# Side-chain substitutions in a nanobody against an Ada metal-binding domain

A site built largely from loops, with nonpolar, polar and charged groups side by side, poses a problem of balance. A binder gains by covering the nonpolar surface, but pays for each polar group that it takes out of water without supplying a new partner. Here the site belongs to the Ada DNA repair metal-binding domain-containing protein from Pontibacterium, and the binder is a nanobody (VHH).

Target sequence: MPSIQEMREAVKKRDASMDGLFFYGVVTTGIVCKPSCSSRSAKPENLRFFADMEAASIVGFRPCKRCQPA

Starting nanobody: QVQLQESGGGLVQAGGSLRLSCAASGRTSSLIAMGWFRQAPGKEREFVAAVFLVDGEAYYADSVKGRFTISRDNAKNTVFLQMNSLKPEDTAVYYCAGKDGPGRIVREEDYAYWGKGTQVTVSS

Computed backbone of the complex, before any changes:
Amino acid sequence: MPSIQEMREAVKKRDASMDGLFFYGVVTTGIVCKPSCSSRSAKPENLRFFADMEAASIVGFRPCKRCQPA
Amino acid sequence: QVQLQESGGGLVQAGGSLRLSCAASGRTSSLIAMGWFRQAPGKEREFVAAVFLVDGEAYYADSVKGRFTISRDNAKNTVFLQMNSLKPEDTAVYYCAGKDGPGRIVREEDYAYWGKGTQVTVSS
Repeated sequence: MPSIQEMREAVKKRDASMDGLFFYGVVTTGIVCKPSCSSRSAKPENLRFFADMEAASIVGFRPCKRCQPA
Repeated sequence: QVQLQESGGGLVQAGGSLRLSCAASGRTSSLIAMGWFRQAPGKEREFVAAVFLVDGEAYYADSVKGRFTISRDNAKNTVFLQMNSLKPEDTAVYYCAGKDGPGRIVREEDYAYWGKGTQVTVSS
């Protein structure tokens, strides 16, 4: 996975070149997304980062229906 | 089924500390997260803190960040809430809650199991 700083920047910029390298979960919504997701920005402190969708699923995140990261 | 039992509540002066415990029994392997909610008289119950049991990642309400710490034991059956720098507005019944399915760790309706609550009173 990229560094925490790199992943935060990619999510902020909705950087599609990072899609598939990591996923992020929003703890306030319970939703996991890919970096390029067009959904509303979450505060950085509400993000968890995952190497793959299985890791996100294990802790109870559901895939975003908008960006379909799986 | 999972049963939750809180302990450690009581009366404390403002600025003081308390440590709450919540012991889970029953089918505890189904739990994904455990957390604490609180309800002051006349107010809605509100999220305080939660911890993901698999890896110990914790999340806090803004009102308690820096003052409260949630942790879990090695067996992942017990969570603790260390409450420091207590204020009169922290006075409430504190409920332990357990989550066994997908959802939002900050939303009480996504928690399936609840303790009876323990009273915390902070005098000025």

All structures and outcomes are computed, and none has been checked by experiment. Each mutant is made from, and compared with, the template, meaning the best design up to that point. Residues are numbered sequentially along each chain, not by an antibody scheme, and every substitution is in the nanobody.

## 1. R104D

R104D reverses a charge in CDR3. No contacts can be assigned to R104, because the starting nanobody has no reliable placement on the target. The mutant ranks lower, and the starting design remains the template. Its placement is also uncertain, so the contacts offer no explanation.

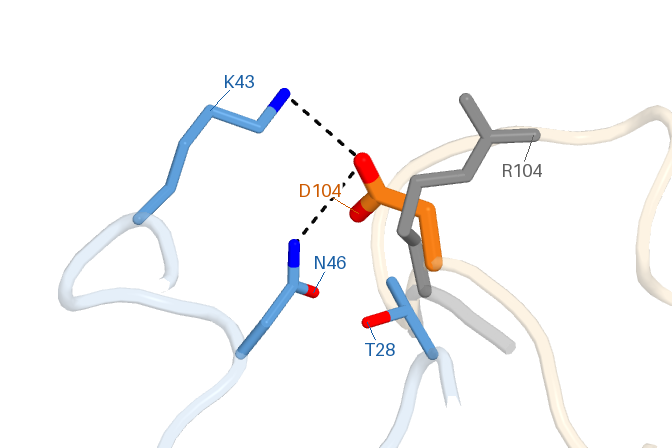
R104D near target T28, K43 and N46, with the old binder laid onto the new pose; in close-ups the old side chain is gray, the new one orange and target residues blue. Each close-up shows one of several predicted models, with close polar atoms joined by dashes; only those that persist from model to model count as bonds in the text.

## 2. R104D and V106F

The same charge reversal is paired with V106F, which puts an aromatic ring in CDR3. Neither old residue has defined contacts. Computed binding goes up sharply, and the double mutant becomes the template.

A well-defined complex now appears, with D104 against target T28 and F106 against target V27 and T28. Since R104D alone ranks lower, V106F makes the difference in this background. The ring probably covers the valine and threonine more fully than the short V106 could, helping the loop to settle. Whether F106 needs D104 in place of the arginine is untested.

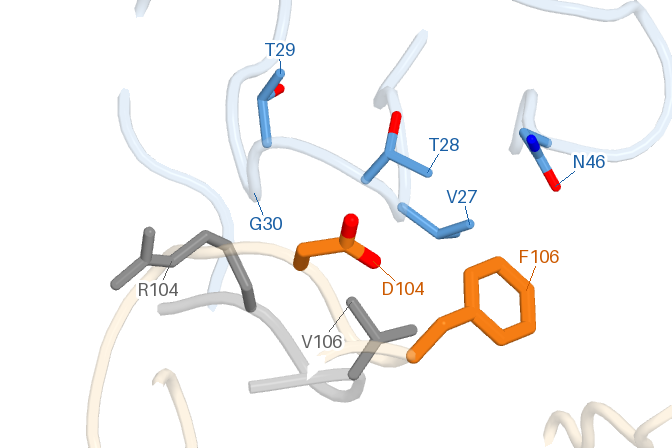
R104D and V106F with target V27, T28, T29, G30 and N46.

## 3. D104A

D104A removes the carboxylate from the CDR3 residue that rests on target T28. Predicted affinity is much lower, and D104 stays.

A104 touches target T28 and T29, but the wider interface shifts. Nanobody I32, F52 and V54 lose their contacts with target G60, V27 and I58, respectively. Nanobody D62 and K65 form salt bridges with target K43 and E45, respectively, although D62 also comes close to the like-charged E45. The aspartate may help set the binder's orientation, and the new ion pairs apparently do not repay the lost packing.

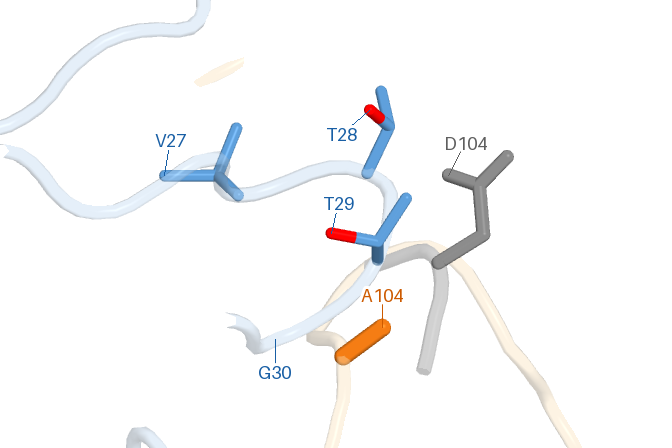
D104A with target V27, T28, T29 and G30.

## 4. Y59W and G103S

Y59W enlarges a CDR2 ring that lies against target V27 and R48. G103S adds a side chain to a CDR3 glycine whose backbone hydrogen-bonds to the backbone of target T29 and G30. The mutant is predicted to bind far more weakly and is set aside.

No dependable complex emerges. Serine may crowd the close approach of the backbones, or tryptophan may be too large for the tyrosine's place; the two effects cannot be separated.

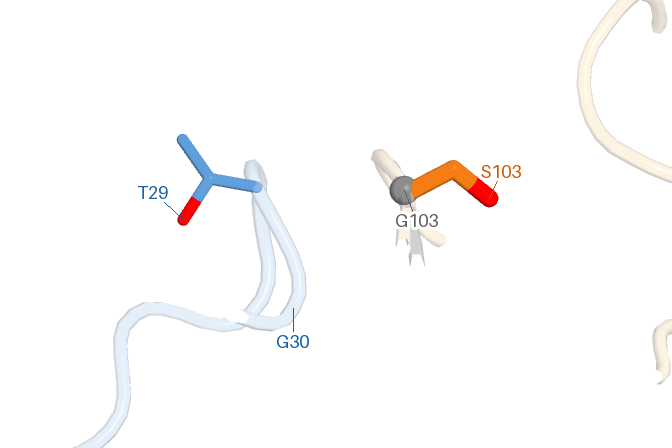
G103S, laid onto the template's pose, with target T29 and G30.

## 5. I32T and D104N

I32T makes a CDR1 residue that touches target G60 smaller and more polar, while D104N neutralizes the residue on target T28. Computed binding is essentially unchanged, and the template is kept.

T32 and N104 retain those partners, although nanobody Y59 loses contact with target R48. Asparagine resembles aspartate in size and polarity, so these properties may matter more than charge at position 104, unless the two substitutions have offsetting effects.

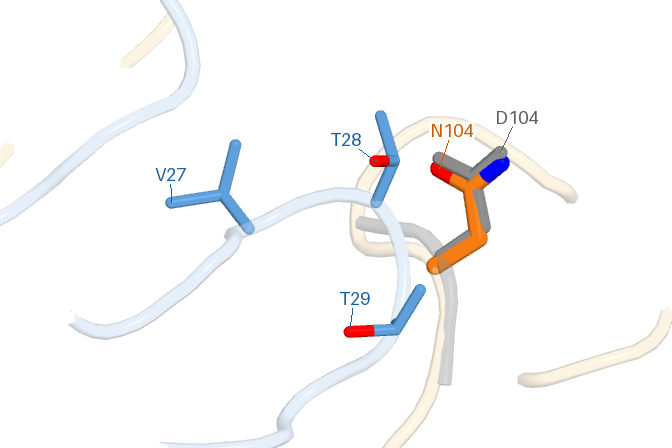
D104N with target V27, T28 and T29.

## 6. P102D and G103W

In CDR3, P102D replaces a proline that sits against target G30 and R62, and G103W replaces the glycine bonded to target T29 and G30. Computed binding goes down steeply, so neither is adopted.

The nanobody's position becomes uncertain, and no salt bridge from D102 to target R62 can be identified. Losing the proline's rigidity, inserting an indole where the backbones meet, or both could disrupt the loop.

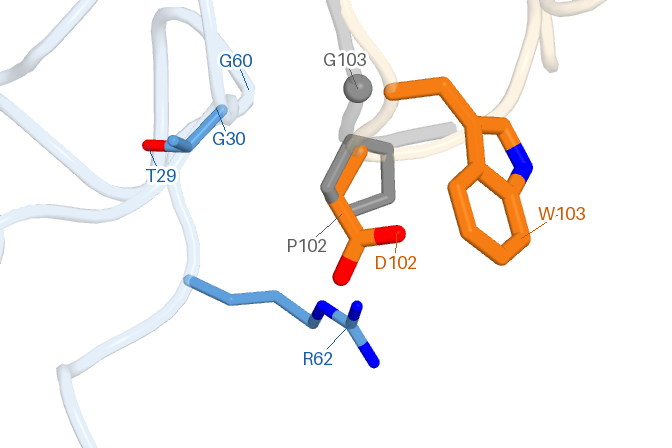
P102D and G103W, laid onto the template's pose, with target T29, G30, G60 and R62.

## 7. Y59W and G103N

Y59W again alters the ring on target V27 and R48, now with G103N at the backbone contact with target T29 and G30. This mutant ranks far lower than the template and is dropped.

It has no reliable binding mode. Glycine permits backbone angles and close approaches that are difficult for other residues, which would fit all the replacements of G103 so far. Each comes with a second substitution, however, and Y59W could be responsible here.

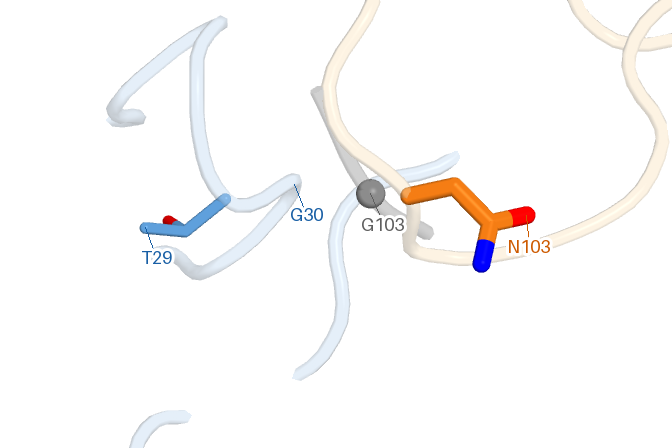
G103N, laid onto the template's pose, with target T29 and G30.

## 8. D55E

D55E lengthens by one methylene the CDR2 side chain that forms a salt bridge with target R48. Predicted affinity is far lower, and the template keeps D55.

E55 has no assignable partner, as the complex is no longer well defined. With the charge conserved, geometry is the likely cause: the shorter aspartate seems to hold its carboxylate at a distance that suits the arginine.

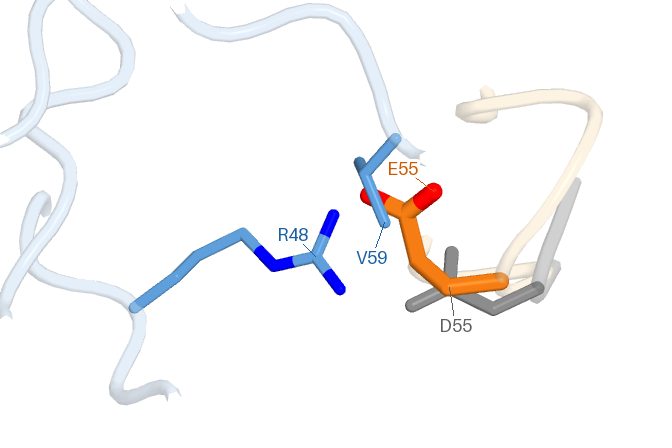
D55E, laid onto the template's pose, with target R48 and V59.

## 9. F106T

F106T exchanges the CDR3 ring covering target V27 and T28 for a small, hydroxyl-bearing side chain. The mutant is predicted to bind much more weakly, so F106 remains.

The defined interface disappears. Threonine is shaped much like the original valine, and the result supports the inference that this position needs a broad nonpolar surface.

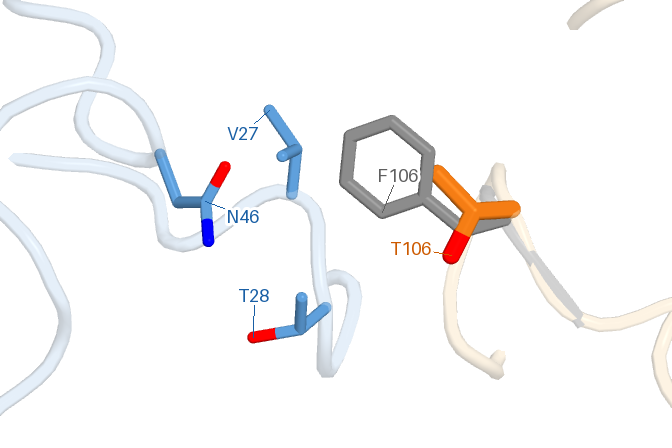
F106T, laid onto the template's pose, with target V27, T28 and N46.

## 10. I32V

I32V trims one carbon from the CDR1 side chain touching target G60. The mutant ranks about level with the template and does not replace it.

V32 still reaches G60. Isoleucine, valine and threonine all make this contact, which suggests that the position tolerates modest variation among branched side chains.

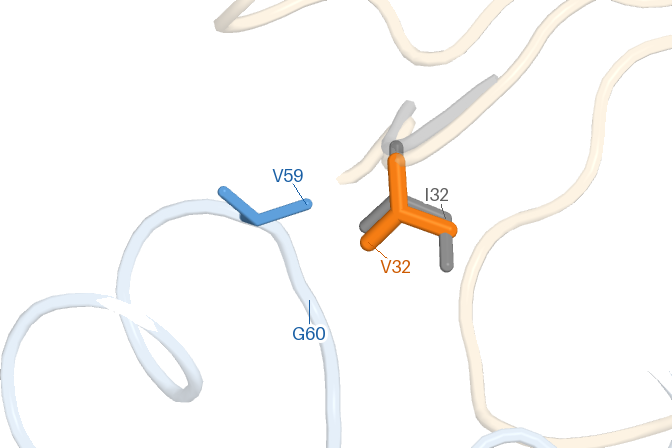
I32V with target V59 and G60.

## 11. E57V

E57V puts a short nonpolar side chain in place of a CDR2 glutamate that lies against target R48 without forming a salt bridge. The mutant is predicted to bind more tightly and becomes the template.

V57 also lies against R48. Arginine offers a hydrocarbon stem as well as a charge, and nanobody D55 already pairs with that charge. Valine plausibly preserves the packing while avoiding the cost of partly burying another carboxylate near D55.

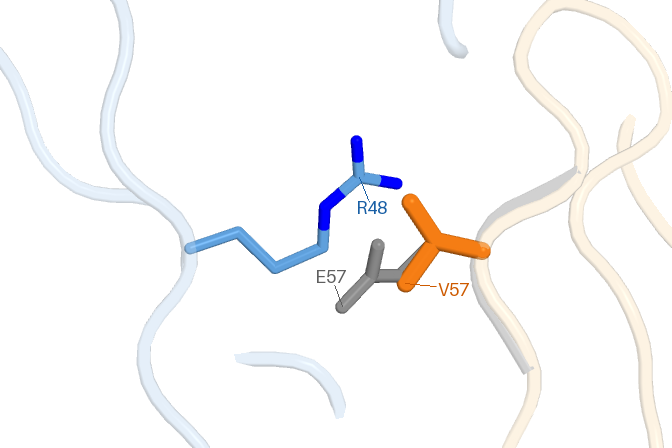
E57V with target R48.

## 12. D104S

D104S places a smaller, neutral polar group at the CDR3 position touching target T28. Computed binding goes down, and the aspartate is retained.

S104 still meets T28, but nanobody P102 loses its contact with target G30, suggesting a shift in the loop. Serine falls between asparagine and alanine in its apparent effect, consistent with a preference for a polar group of aspartate's size.

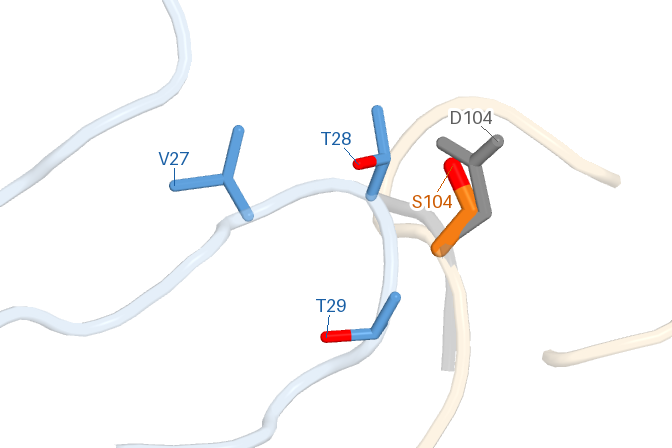
D104S with target V27, T28 and T29.

## 13. Y59N and D104P

Y59N removes the CDR2 ring from target V27 and R48, and D104P puts proline at the CDR3 contact with target T28. The pair ranks much lower and is not carried forward.

The new contacts cannot be established. Asparagine offers less packing surface than tyrosine, while proline constrains the chain between nanobody G103 and I105, both of which hydrogen-bond to the target's backbone. Either change could account for the loss.

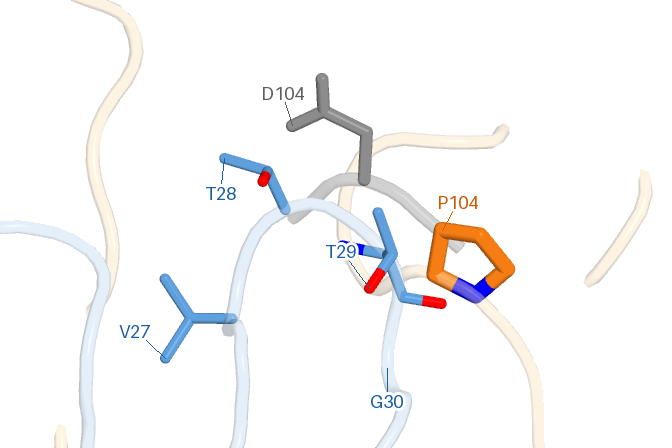
D104P with target V27, T28, T29 and G30.

## 14. F52Y

F52Y adds a hydroxyl to the CDR2 ring seated among target V27, V59 and F61. Computed binding goes down by a wide margin, leaving the template as it is.

The mutant cannot be placed with confidence. The partners of F52 are all nonpolar, so the hydroxyl probably either clashes or is buried without a hydrogen bond.

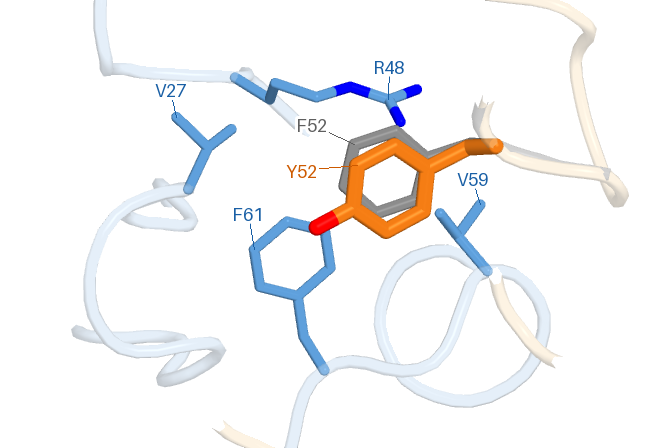
F52Y, laid onto the template's pose, with target V27, R48, V59 and F61.

## 15. Y59E

Y59E replaces the CDR2 aromatic residue spanning target V27 and R48 with an acidic one. Predicted affinity is much lower, and Y59 is kept.

No convincing complex forms, despite the possible attraction to R48. Glutamate probably cannot cover V27 as a ring does, and target E45 may repel it. Unlike the earlier double mutants, this one ties a loss directly to position 59.

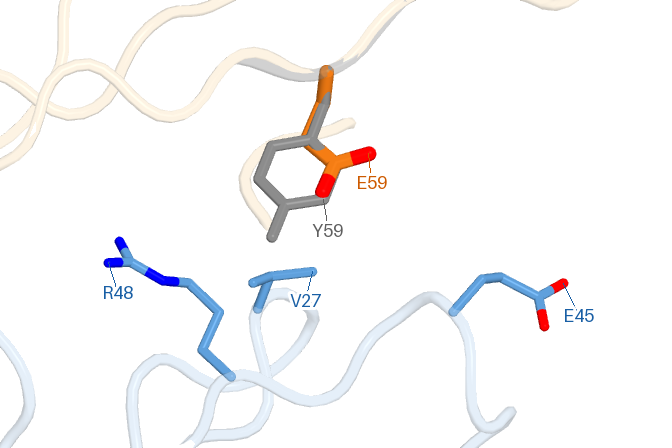
Y59E, laid onto the template's pose, with target V27, E45 and R48.

## 16. G103Q and F106M

G103Q adds a long polar side chain where CDR3 pairs with target T29 and G30, and F106M replaces the ring on target V27 and T28 with a flexible nonpolar chain. The mutant ranks far lower and is discarded.

Its binding mode is unresolved. Glutamine may obstruct the backbone pairing, and methionine lacks the flat face of phenylalanine, but neither substitution is tested alone.

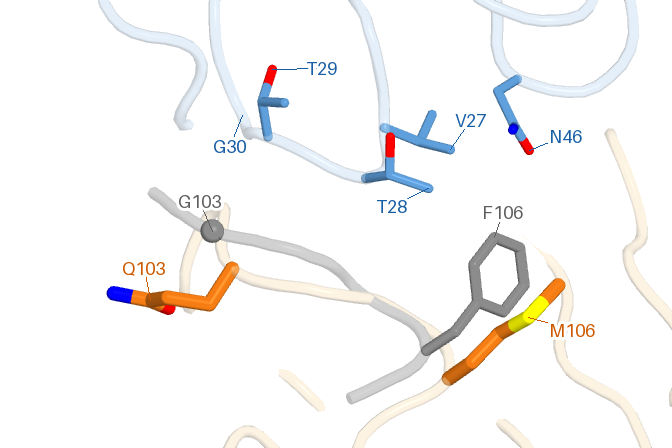
G103Q and F106M with target V27, T28, T29, G30 and N46.

## 17. D55Y and F106H

D55Y puts a bulky neutral residue at the CDR2 salt bridge with target R48, while F106H makes the CDR3 ring on target V27 and T28 smaller and more polar. Predicted affinity is again far lower, and the template stands.

Neither new residue has trustworthy contacts. The loss may reflect the missing ion pair, poorer nonpolar packing by histidine, or both.

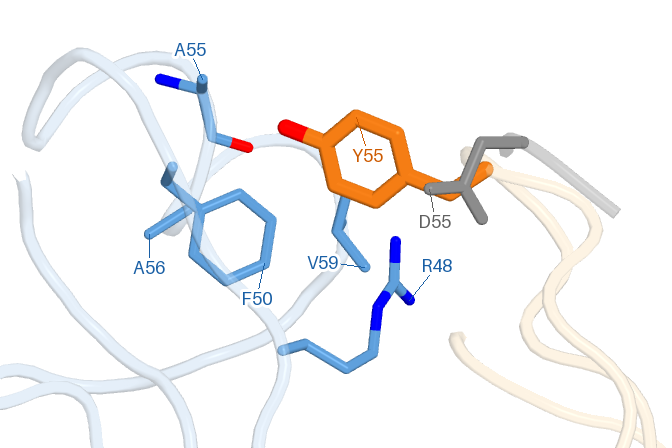
D55Y, laid onto the template's pose, with target R48, F50, A55, A56 and V59.

## 18. D55Q

D55Q turns the carboxylate paired with target R48 into a longer, neutral amide. This mutant is predicted to bind far more weakly and is not taken up.

The nanobody loses its defined placement. Glutamine can hydrogen-bond to arginine but cannot form a salt bridge. The charge probably matters, although D55E suggests that the extra length alone could be enough to explain the result.

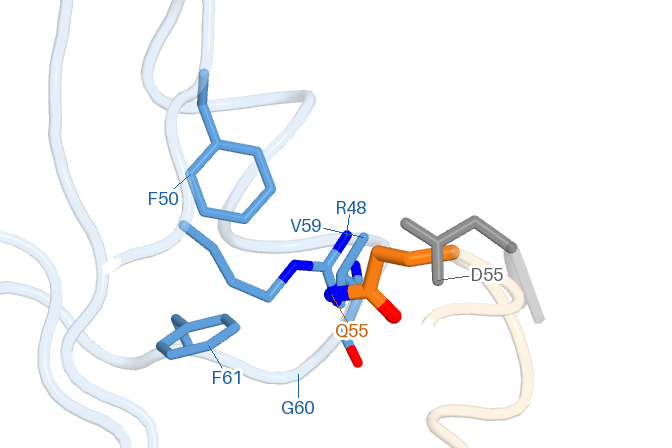
D55Q, laid onto the template's pose, with target R48, F50, V59, G60 and F61.

## 19. F52I and V54P

In CDR2, F52I removes the ring touching target V27, V59 and F61, and V54P replaces a valine resting on target I58 and V59. Computed binding goes down markedly, and both substitutions are left out.

The interface can no longer be modelled reliably. Isoleucine may underfill the space occupied by the ring, and proline may bend CDR2 away from the target helix; their shares are unknown.

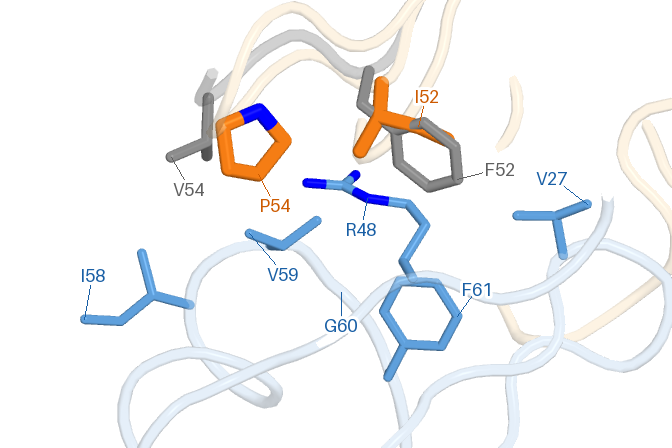
F52I and V54P, laid onto the template's pose, with target V27, R48, I58, V59, G60 and F61.

## The final design and what the predictions favor

The best design overall is mutant 11, which carries E57V, R104D and V106F. It ranks far higher than the starting nanobody, and its interface is predicted with confidence.

Final nanobody: QVQLQESGGGLVQAGGSLRLSCAASGRTSSLIAMGWFRQAPGKEREFVAAVFLVDGVAYYADSVKGRFTISRDNAKNTVFLQMNSLKPEDTAVYYCAGKDGPGDIFREEDYAYWGKGTQVTVSS

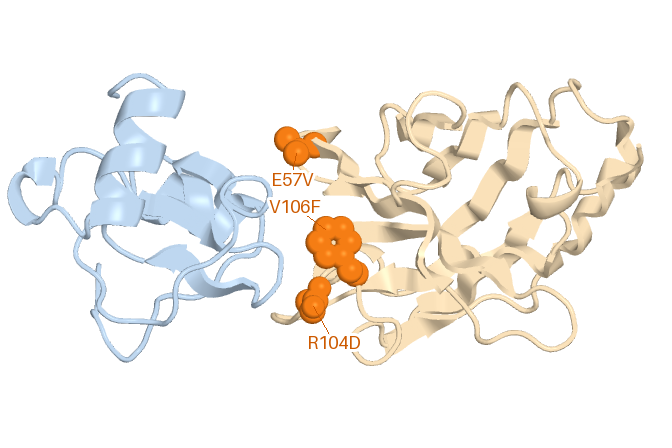
The whole final complex, with the target pale blue, the nanobody pale orange and the side chains that differ from the start as orange spheres.

The predictions favor a CDR3 that runs closely along the target's backbone, with nanobody G103 hydrogen-bonded to target T29 and G30, and nanobody I105 both bonded to and resting on target V27. Beside this pairing they favor a large nonpolar ring at binder position 106 and a compact polar residue at 104, either aspartate or probably asparagine. Keeping P102 and G103 is the cautious choice, although neither is varied alone.

In CDR2, they favor phenylalanine at 52 against target V27, V59 and F61, with nanobody V54 retained on the adjoining helix. Target R48 is best matched by aspartate at binder position 55 for the salt bridge, with valine at 57 and tyrosine at 59 for packing. CDR1 position 32 appears more permissive.

The predictions disfavor a hydroxyl on F52, a longer side chain at 55, an acid at 59, alanine or serine at 104, and a small residue at 106. On this surface, shape appears to count for at least as much as charge, and an acidic residue near a target arginine seems useful only where its geometry allows the two to pair.